Substitutions in an antibody Fv designed against an archaeal glutaredoxin

A tryptophan, set beside a tyrosine on a helix, is the most distinctive residue of the site studied here on the glutaredoxin of a Thermoprotei archaeon. The site also spans a second helix, a short strand and a glutamate-bearing loop. All structures were computer-generated, and all effects on binding were predicted from those models rather than measured.

Target sequence: MPSVSRIYIKIKGDGGYWYQTVRDWILYIKDLLEEEYSIEVSLIEDKSRDDMPEVYINDKFVFKGVPGEEGYLIELLKKELDNMFSRGVRKDQLGHQ

Starting Fv: VH: QVQLVQSGAEVKKPGSSVKVSCKASGGNFRTSTISWVRQAPGQGLEWMGWIIPSYGLTNYAQKFQGRVIITADESSNTAYMELNSLKSEDTAVYYCAKPGSSDYDGPEFGPGGYLLIWGQGTMVTVSS VL: DIVLTQTPLSLPVSLGDQASISCRSSQSLSGSDASGLLHWYLQKPGQSPKLLIYKASNRASGVPDRFSGSGSGTDFTLKISRVEAEDLGVYFCSQELRIRSYTFGAGTKLELK

Folding the sequences together gives this model.
């Protein structure tokens, strides 16, 4: 059986309302991301910061704050995943070359 | 300015289906959460579900699970709500609605959650 | 599931009266910033609902300062200091749950005596 790449999504923050909002959005789309990229996603929670939530994929910073719309959160995560798996050779990414 | 324009009124028989459209102009459609809310005559508002057009990702209220299908077409900036197996109790005005756009990482924002922009409503009458 | 209970369901007034509408949630609306989840809408006859107050106390653009909202936890209030004819209609409180699902109160009809 081919191995499945494991991806760690880390959320850092204070564990408060906005932290929980971003966490819940990520968990809601977790299966969608796993299916699309053929990956396993593990969520790492770090409640040691007294600040707005920050999100990392494999320790690389992706965004801070709370996206104004859930679809934008999805776009931010997928942009980074596309880069990691070289799936970003789409028409829009080719236009950046 | 952002506007949501819905399809016209419909009269349906019990057991049939209805599909209402909601065309957005202005603003960000593809990443926005487009909700559907209905209102029976003389009654309150009832949230039915939403869609995020860019992924076709949906969330339905439990009451409508299995009967409602919400879809979107990014090329026409149009969302659709289809309600199947219609009953007389489904007679209502159906609204689409969305939040206002904001930057991620905005200073005092949050997702808000409030429905800022509403379509004009589509009356669906179910009678024999 | 969360239920929003509005009182009164009908509020007869004379123009110039002060009006007060209550919205009570069956559960506390999240953590230390529960006010961020509760919103008020006004629906005038024959019209779509329009946002009136967001996050418990913030007036939407174009809303006169005679409207004010307050409250936290489970108890929220909308006040109109001096009712005008254009204020007549049905007022709904609304609450967002995470993943942007919504619940509405049954509405309060503000009407002339």
């Amino acid at each position: 059986m081919p191995s499945v790449s494991r991806i760690y999504i880390k959320i850092k923050g204070d564990g408060g309302y906005w932290y929980q909002t971003v966490r819940d959005w990520i968990l809601y789309i977790k299966d969608l991301l796993e299916e699309e990229y053929s990956i396993e996603v593990s969520l790492i929670e770090d409640k040691s910061r007294d600040d707005m939530p920050e999100v990392y994929i494999n320790d690389k910073f992706v965004f801070k704050g709370v996206p104004g719309e859930e679809g934008y959160l999805i776009e931010l995560l997928k942009k980074e995943l596309d880069n990691m798996f070289s799936r970003g050779v789409r028409k829009d990414q080719l236009g950046h070359q | 300015q952002v506007q949501l324009v819905q399809s016209g009124a419909e009269v349906k028989k019990p057991g049939s289906s209805v599909k209402v459209s909601c065309k957005a102009s202005g603003g960000n459609f593809r990443t926005s959460t487009i909700s559907w809310v209905r209102q029976a005559p003389g009654q309150g508002l009832e949230w039915m579900g939403w869609i995020i057009p860019s992924y076709g990702l949906t969330n339905y209220a439990q009451k409508f699970q299995g009967r409602v299908i919400i879809t979107a077409d990014e090329s026409s900036n149009t969302a659709y709500m289809e309600l199947n197996s219609l009953k007389s109790e489904d007679t209502a005005v159906y609204y689409c609605a969305k939040p206002g756009s904001s930057d991620y990482d905005g200073p005092e924002f949050g997702p808000g959650g409030y429905l800022l922009i509403w379509g004009q409503g589509t009356m669906v009458t179910v009678s024999s | 599931d969360i239920v929003l209970t509005q009182t009164p369901l009908s509020l007869p007034v004379s123009l110039g009266d002060q009006a007060s509408i209550s919205c009570r949630s069956s559960q506390s609306l999240s953590g230390s910033d529960a006010s961020g989840l509760l919103h008020w809408y006004l629906q005038k006859p024959g019209q779509s609902p329009k946002l009136l107050i967001y996050k418990a106390s913030n007036r939407a653009s174009g809303v006169p300062d005679r409207f004010s909202g307050s409250g936290s936890g489970t108890d929220f209030t909308l006040k109109i200091s001096r009712v005008e004819a254009e204020d007549l209609g049905v007022y709904f409180c609304s609450q967002e749950l995470r993943i942007r699902s919504y619940t509405f109160g049954a509405g309060t009809k503000l009407e002339l005596k």

The prefixes H: and L: mark the binder's heavy and light chains, each numbered sequentially; unprefixed residues belong to the target. Initially, the heavy chain contacted Tyr28, Trp18 and residues from Val66 to Lys78, while the light chain met the helical face from Tyr17 to Tyr28 and reached Glu70.

Round 1. H:p.Leu57Tyr with H:p.Lys98Glu scored below the starting design. H:Leu57 in CDR-H2 had packed against Tyr28, and H:Lys98 in CDR-H3 had grazed Glu69. The variant could not be placed reliably on the target. Crowding at Tyr28 or repulsion from Glu69 may have contributed.

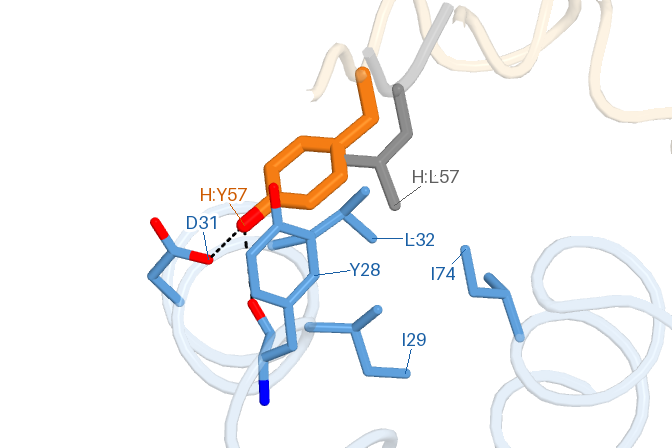
H:p.Leu57Tyr near Tyr28 and Leu32, with the old side chain gray, the new one orange and target residues blue. Here and below, any dashes link polar atoms that lie close in one sampled model; the description keeps to bonds found in a majority of the models.

Round 2. H:p.Thr31Lys and L:p.Arg98Asn together scored below the start. H:Thr31 in CDR-H1 had rested on Gly71 and Glu75, with a backbone hydrogen bond to Gly71. L:Arg98 in CDR-L3 had hydrogen-bonded to Gln20 and formed a salt bridge with Asp24, which neutral asparagine cannot reproduce. No dependable pose emerged to show new contacts.

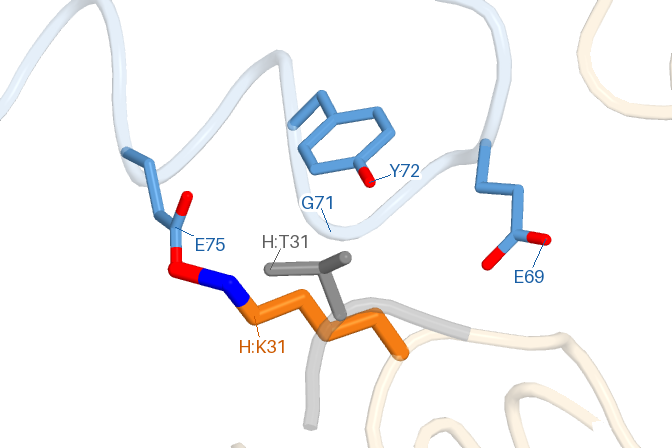
H:p.Thr31Lys with Glu69, Gly71, Tyr72 and Glu75.

Round 3. The CDR-H3 pair H:p.Asp103Ser and H:p.Gly110Glu scored above the start and was carried forward. Neither residue at H:103 touched the target consistently. H:Gly110 had brushed Trp18, whereas the glutamate brushed Val66 and Gly68, and H:Tyr104 left Pro67. These contacts did not explain the gain.

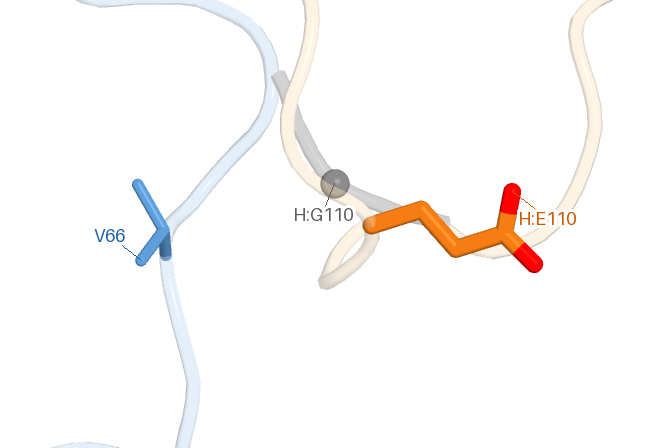
H:p.Gly110Glu near Val66, with the old binder laid onto the new pose.

Round 4. Combining H:p.Gly100Tyr, H:p.Pro111Met, L:p.Leu29Gly and L:p.Arg98Leu gave a variant that scored below the best design so far. H:Tyr100 only grazed Glu69, as glycine had, and H:Met111 added Met52 to proline's contacts with Trp18 and Val66. However, L:Gly29 gave up packing on Tyr17, and L:Leu98 lost the bonds to Gln20 and Asp24. The light-chain losses plausibly outweighed the extra packing.

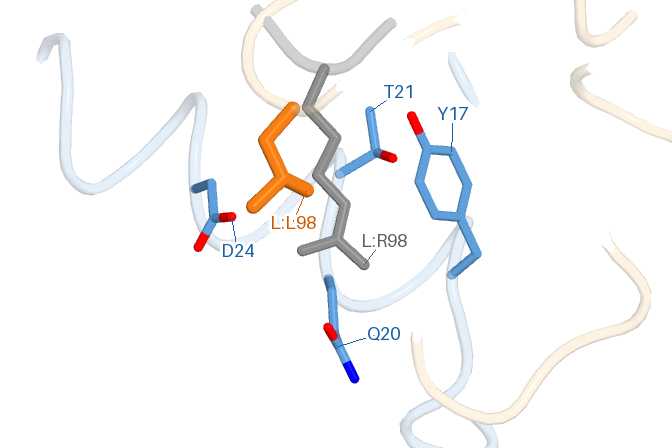
L:p.Arg98Leu with Tyr17, Gln20, Thr21 and Asp24.

Round 5. On its own, H:p.Thr33Arg scored below the best design so far. A hydrogen bond from this CDR-H1 position to Glu70 became a salt bridge. The charges matched, but arginine may have been too long for a place where threonine already reached its partner.

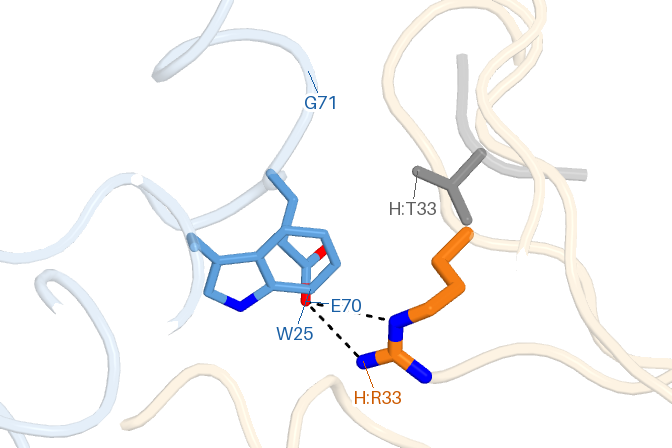
H:p.Thr33Arg with Trp25, Glu70 and Gly71.

Round 6. H:p.Leu57Trp with L:p.Ser30Met scored below the best design so far. The leucine had packed on Tyr28 and the CDR-L1 serine had lightly touched Tyr17; the variant's placement was too uncertain to interpret. As in round 1, an aromatic ring at H:57 may have been too bulky, although neither ring was tested alone.

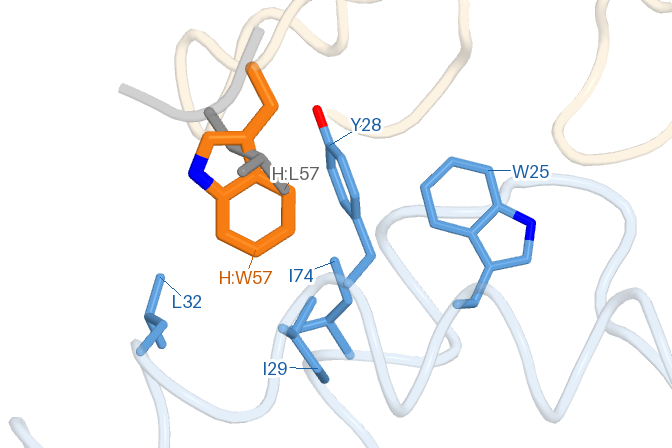
H:p.Leu57Trp with Trp25, Tyr28, Ile29 and Leu32.

Round 7. H:p.Tyr55Val, H:p.Leu57Lys, H:p.Glu108Trp and H:p.Gly112Asp together scored about level with the best design so far and were not kept. H:Val55 retained Leu32 and Ile74 but lost tyrosine's hydrogen bonds to Glu75 and Lys78. H:Lys57 stayed on Tyr28, bonded to its backbone, and added Leu32 packing and a salt bridge with Asp31. H:Trp108 packed on Met52 and Gly65, where glutamate had merely grazed Val66, and H:Asp112 lost glycine's faint contact with Gly68. The pose shifted, and gains and losses apparently cancelled.

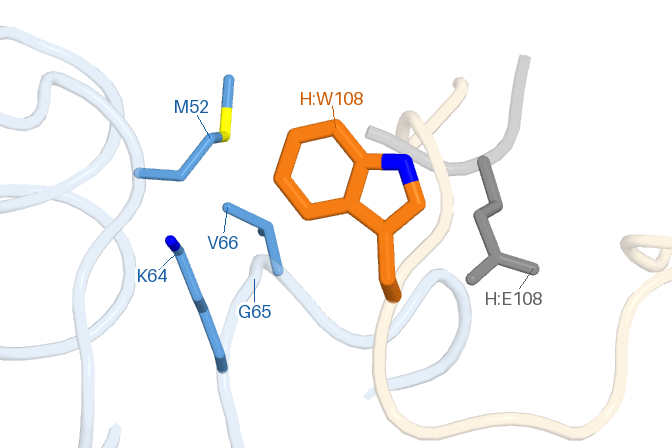
H:p.Glu108Trp with Met52, Lys64, Gly65 and Val66, the old binder laid onto the new pose.

Round 8. H:p.Tyr104Glu, L:p.Leu29Phe, L:p.Gly36Met and L:p.Leu97Gly jointly scored above the best design so far, and all were carried forward. In CDR-L1, L:Phe29 packed on Tyr17 as leucine had, while L:Met36 reached Trp18 from a previously idle position. H:104 remained without steady contact and L:97 still just brushed Tyr17. Elsewhere, H:Phe109 gained a backbone hydrogen bond with Val66. Fuller hydrophobic cover of the two aromatic residues may have helped, but no substitution was isolated.

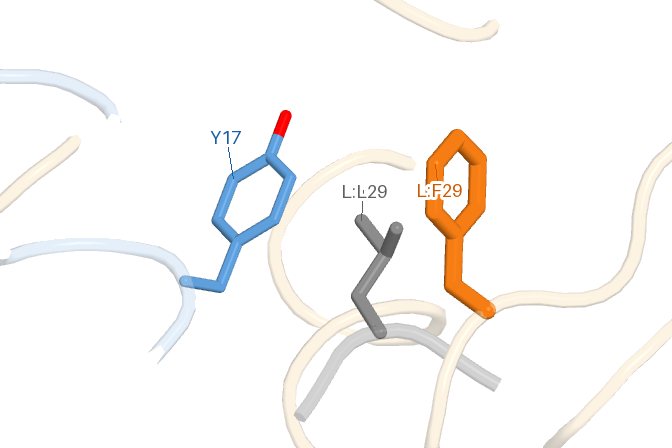
L:p.Leu29Phe beside Tyr17.

Round 9. Replacing two CDR-H3 prolines, through H:p.Pro107Leu and H:p.Pro111Met, produced a design that scored below the best so far. H:Pro107 had packed on Phe61 and bonded to Lys64 backbone to backbone; leucine made no lasting contact. H:Met111 kept Val66 but exchanged Trp18 and Met52 for Thr21 and Glu70. The pose moved, suggesting that the loop no longer sat as well against the strand.

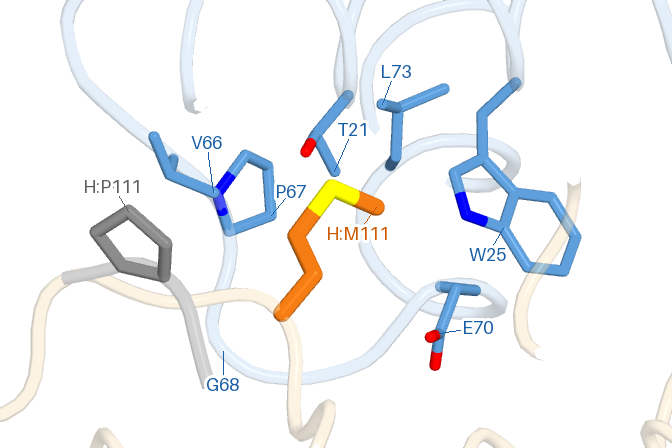
H:p.Pro111Met with Thr21, Val66 and Glu70, the old binder laid onto the new pose.

Round 10. H:p.Ser54Val scored roughly even with the best design so far and was not retained. This CDR-H2 position traded a hydrogen bond to Glu75 for packing on Ile74 and Lys78, while H:Thr33 lost its bond to Glu70. The helix surface here seemed to accept either a small polar or a small hydrophobic partner.

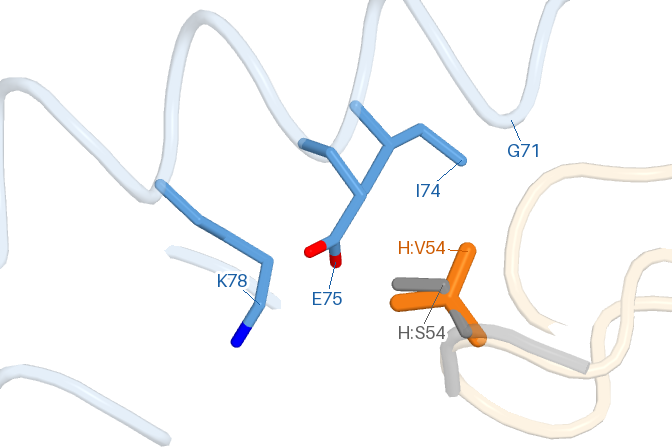
H:p.Ser54Val with Ile74, Glu75 and Lys78.

Round 11. The single substitution H:p.Arg30Thr scored below the best design so far. The CDR-H1 arginine had packed on Glu75 and formed a salt bridge with it, despite the like charge of nearby Lys78. Threonine made no stable contact, and H:Lys98 lost its salt bridge with Glu69. New hydrogen bonds from H:Ser32 and H:Tyr55 apparently could not replace these charge pairs.

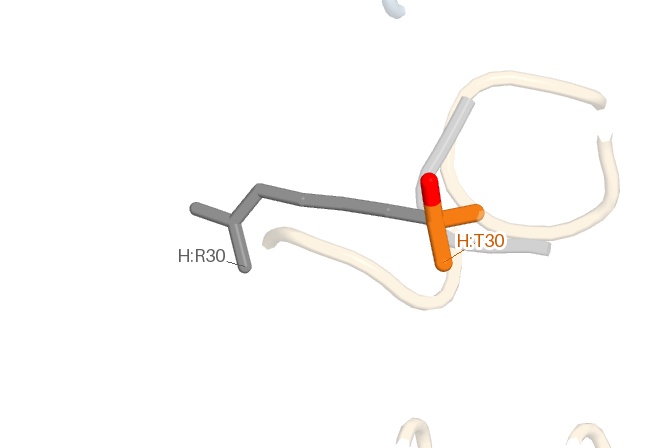
H:p.Arg30Thr, with the old binder laid onto the new pose and no target residue close enough to draw.

Round 12. With H:p.Phe109Val and L:p.Asp33Ser, the Fv scored below the best design so far. H:Phe109 had nestled among Phe63, Val66, Pro67, Tyr72 and Leu76, with backbone hydrogen bonds to Lys64 and Val66. Valine only skimmed Val66, and H:Pro107 lost its bond to Lys64. Since L:Ser33 packed on Tyr17 just as aspartate had, the emptied hydrophobic pocket was the likelier cause.

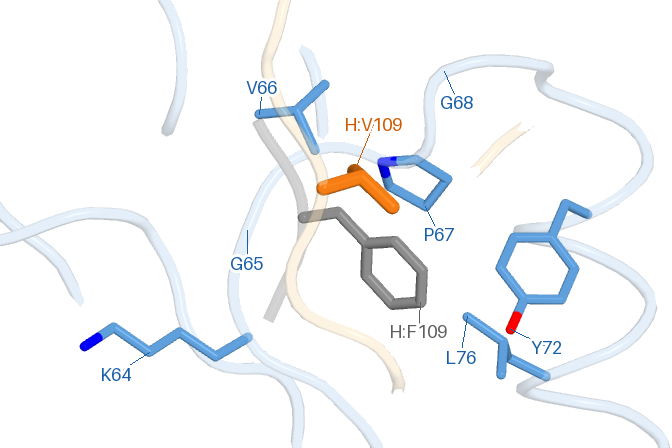
H:p.Phe109Val with Val66, Pro67, Tyr72 and Leu76.

Round 13. L:p.Arg98Trp alone scored far below the best design so far. Tryptophan still packed on Tyr17, Gln20 and Asp24, but lost the packing and hydrogen bond with Thr21, and the Asp24 salt bridge became a hydrogen bond. Consistent with rounds 2 and 4, this position appeared to need a long, positively charged side chain.

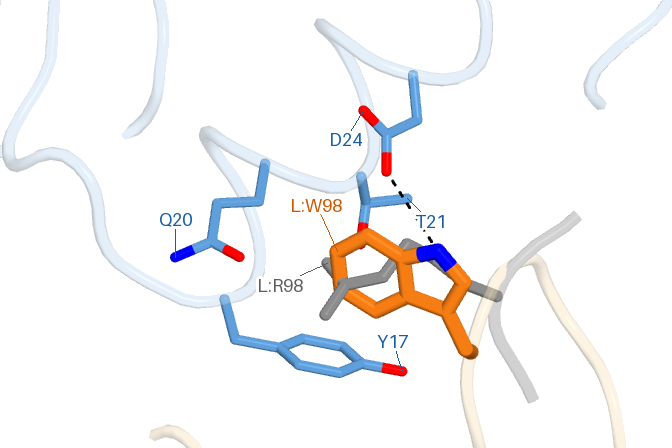
L:p.Arg98Trp with Tyr17, Gln20, Thr21 and Asp24.

Round 14. H:p.Pro107Arg scored above the best design so far and was carried forward. Arginine gave up proline's packing on Phe61 but kept the backbone bond with Lys64, hydrogen-bonded to the Val62 backbone and packed on Leu76. H:Ser103 and H:Glu104 also gained backbone hydrogen bonds to Tyr72. Its reach and hydrogen-bond donors, which leucine lacked in round 9, probably secured the loop despite the positive charge of nearby Lys79.

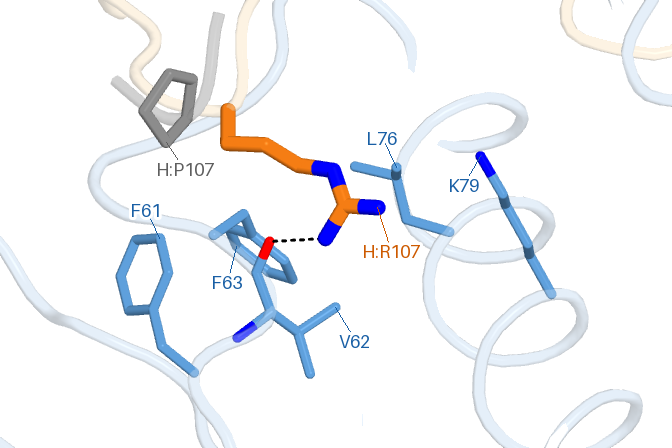
H:p.Pro107Arg with Phe61, Val62, Leu76 and Lys79.

Round 15. H:p.Glu110Tyr plus L:p.Ile99Leu scored below the best design so far. L:Leu99 added Tyr28 to isoleucine's packing on Asp24 and Trp25, whereas H:Tyr110 lost glutamate's light contacts with Val66 and Gly68. H:Pro99 also left Glu69, and H:Ser102 and H:Ser103 left Tyr72, so a disturbed CDR-H3 may have been responsible.

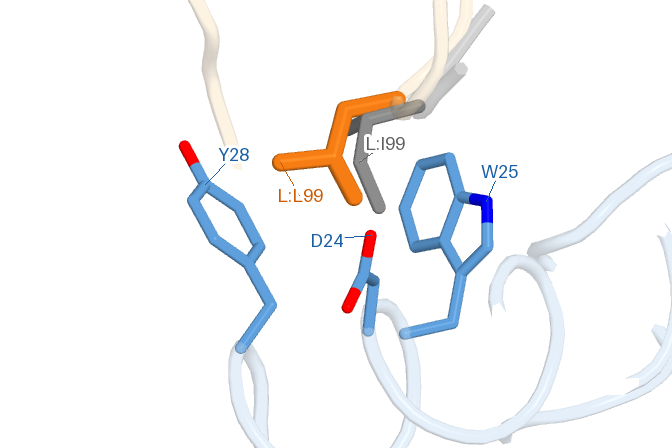
L:p.Ile99Leu with Asp24, Trp25 and Tyr28.

Round 16. The pair H:p.Gly113Asp and L:p.Arg100Pro scored far below the best design so far. L:Arg100 had formed a salt bridge with Glu70 and a hydrogen bond to the Gly68 backbone; proline kept only the packing on Glu70. H:Asp113 pressed on Gly68, which glycine had just touched, and brought a negative charge close to Glu70. Both changes plausibly worsened the electrostatic match to this acidic loop.

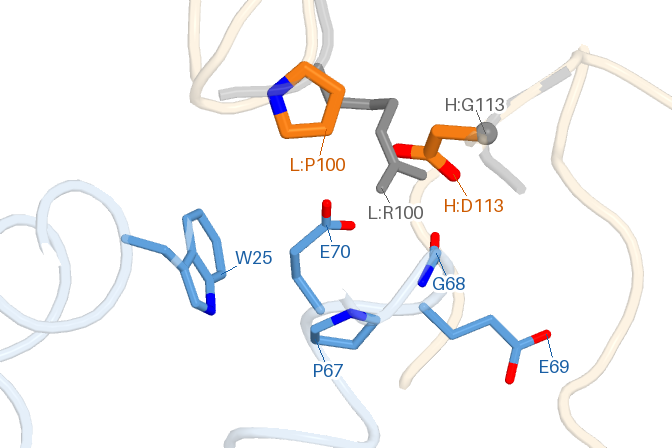
L:p.Arg100Pro and H:p.Gly113Asp with Gly68, Glu69 and Glu70.

Round 17. H:p.Tyr55Ser with H:p.Pro111Ile scored below the best design so far. H:Tyr55 had bridged both helices, packing on Leu32, Leu33, Glu36, Ile74 and Lys78 and hydrogen-bonding to Glu36; serine made only glancing contacts. H:Ile111 kept Trp18 but lost Met52 and Val66. Either loss of packing could have accounted for the decline.

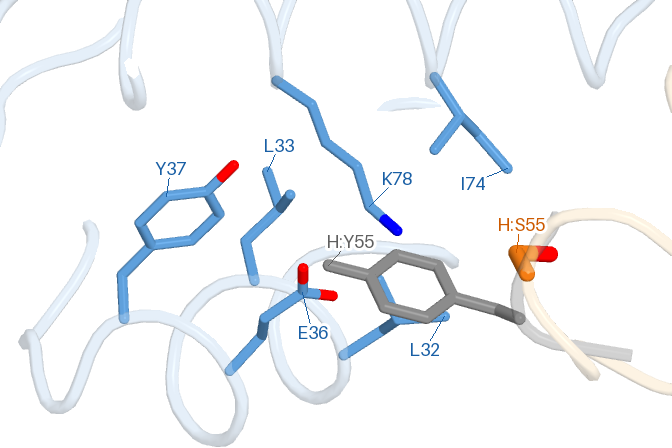
H:p.Tyr55Ser with Leu32, Glu36, Ile74 and Lys78.

The best design overall came from round 14 and carried the substitutions of rounds 3, 8 and 14. It scored far above the start, and its interface was predicted with moderate confidence.

Final Fv: VH: QVQLVQSGAEVKKPGSSVKVSCKASGGNFRTSTISWVRQAPGQGLEWMGWIIPSYGLTNYAQKFQGRVIITADESSNTAYMELNSLKSEDTAVYYCAKPGSSSEDGREFEPGGYLLIWGQGTMVTVSS VL: DIVLTQTPLSLPVSLGDQASISCRSSQSFSGSDASMLLHWYLQKPGQSPKLLIYKASNRASGVPDRFSGSGSGTDFTLKISRVEAEDLGVYFCSQEGRIRSYTFGAGTKLELK

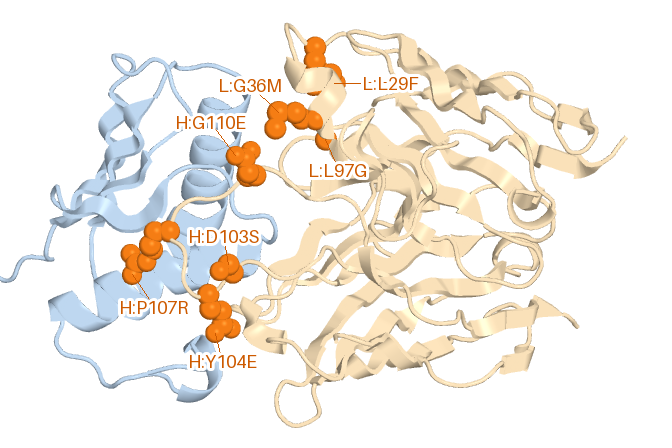
The final complex, with the target pale blue, the binder pale orange and side chains differing from the start as orange spheres.

Against this target, the predictions favored arginines at L:98 facing Asp24, H:30 facing Glu75 and H:107 along the strand at Val62 and Lys64, each supported by a single substitution. Combined substitutions gave less direct support for arginine at L:100 facing Glu70, phenylalanine at H:109 in the pocket by Phe63 and Leu76, proline at H:111, and hydrophobic residues at L:29 and L:36 over Tyr17 and Trp18. Tyrosine at H:55 spanned the helices, although valine was tolerated alongside other changes, and H:54 accepted serine or valine. The predictions disfavored arginine in place of the small H:Thr33 and, more tentatively, aromatic rings at H:57 and acids close to Glu69 and Glu70. Above all, they argued against removing the arginines paired with the target's acidic residues.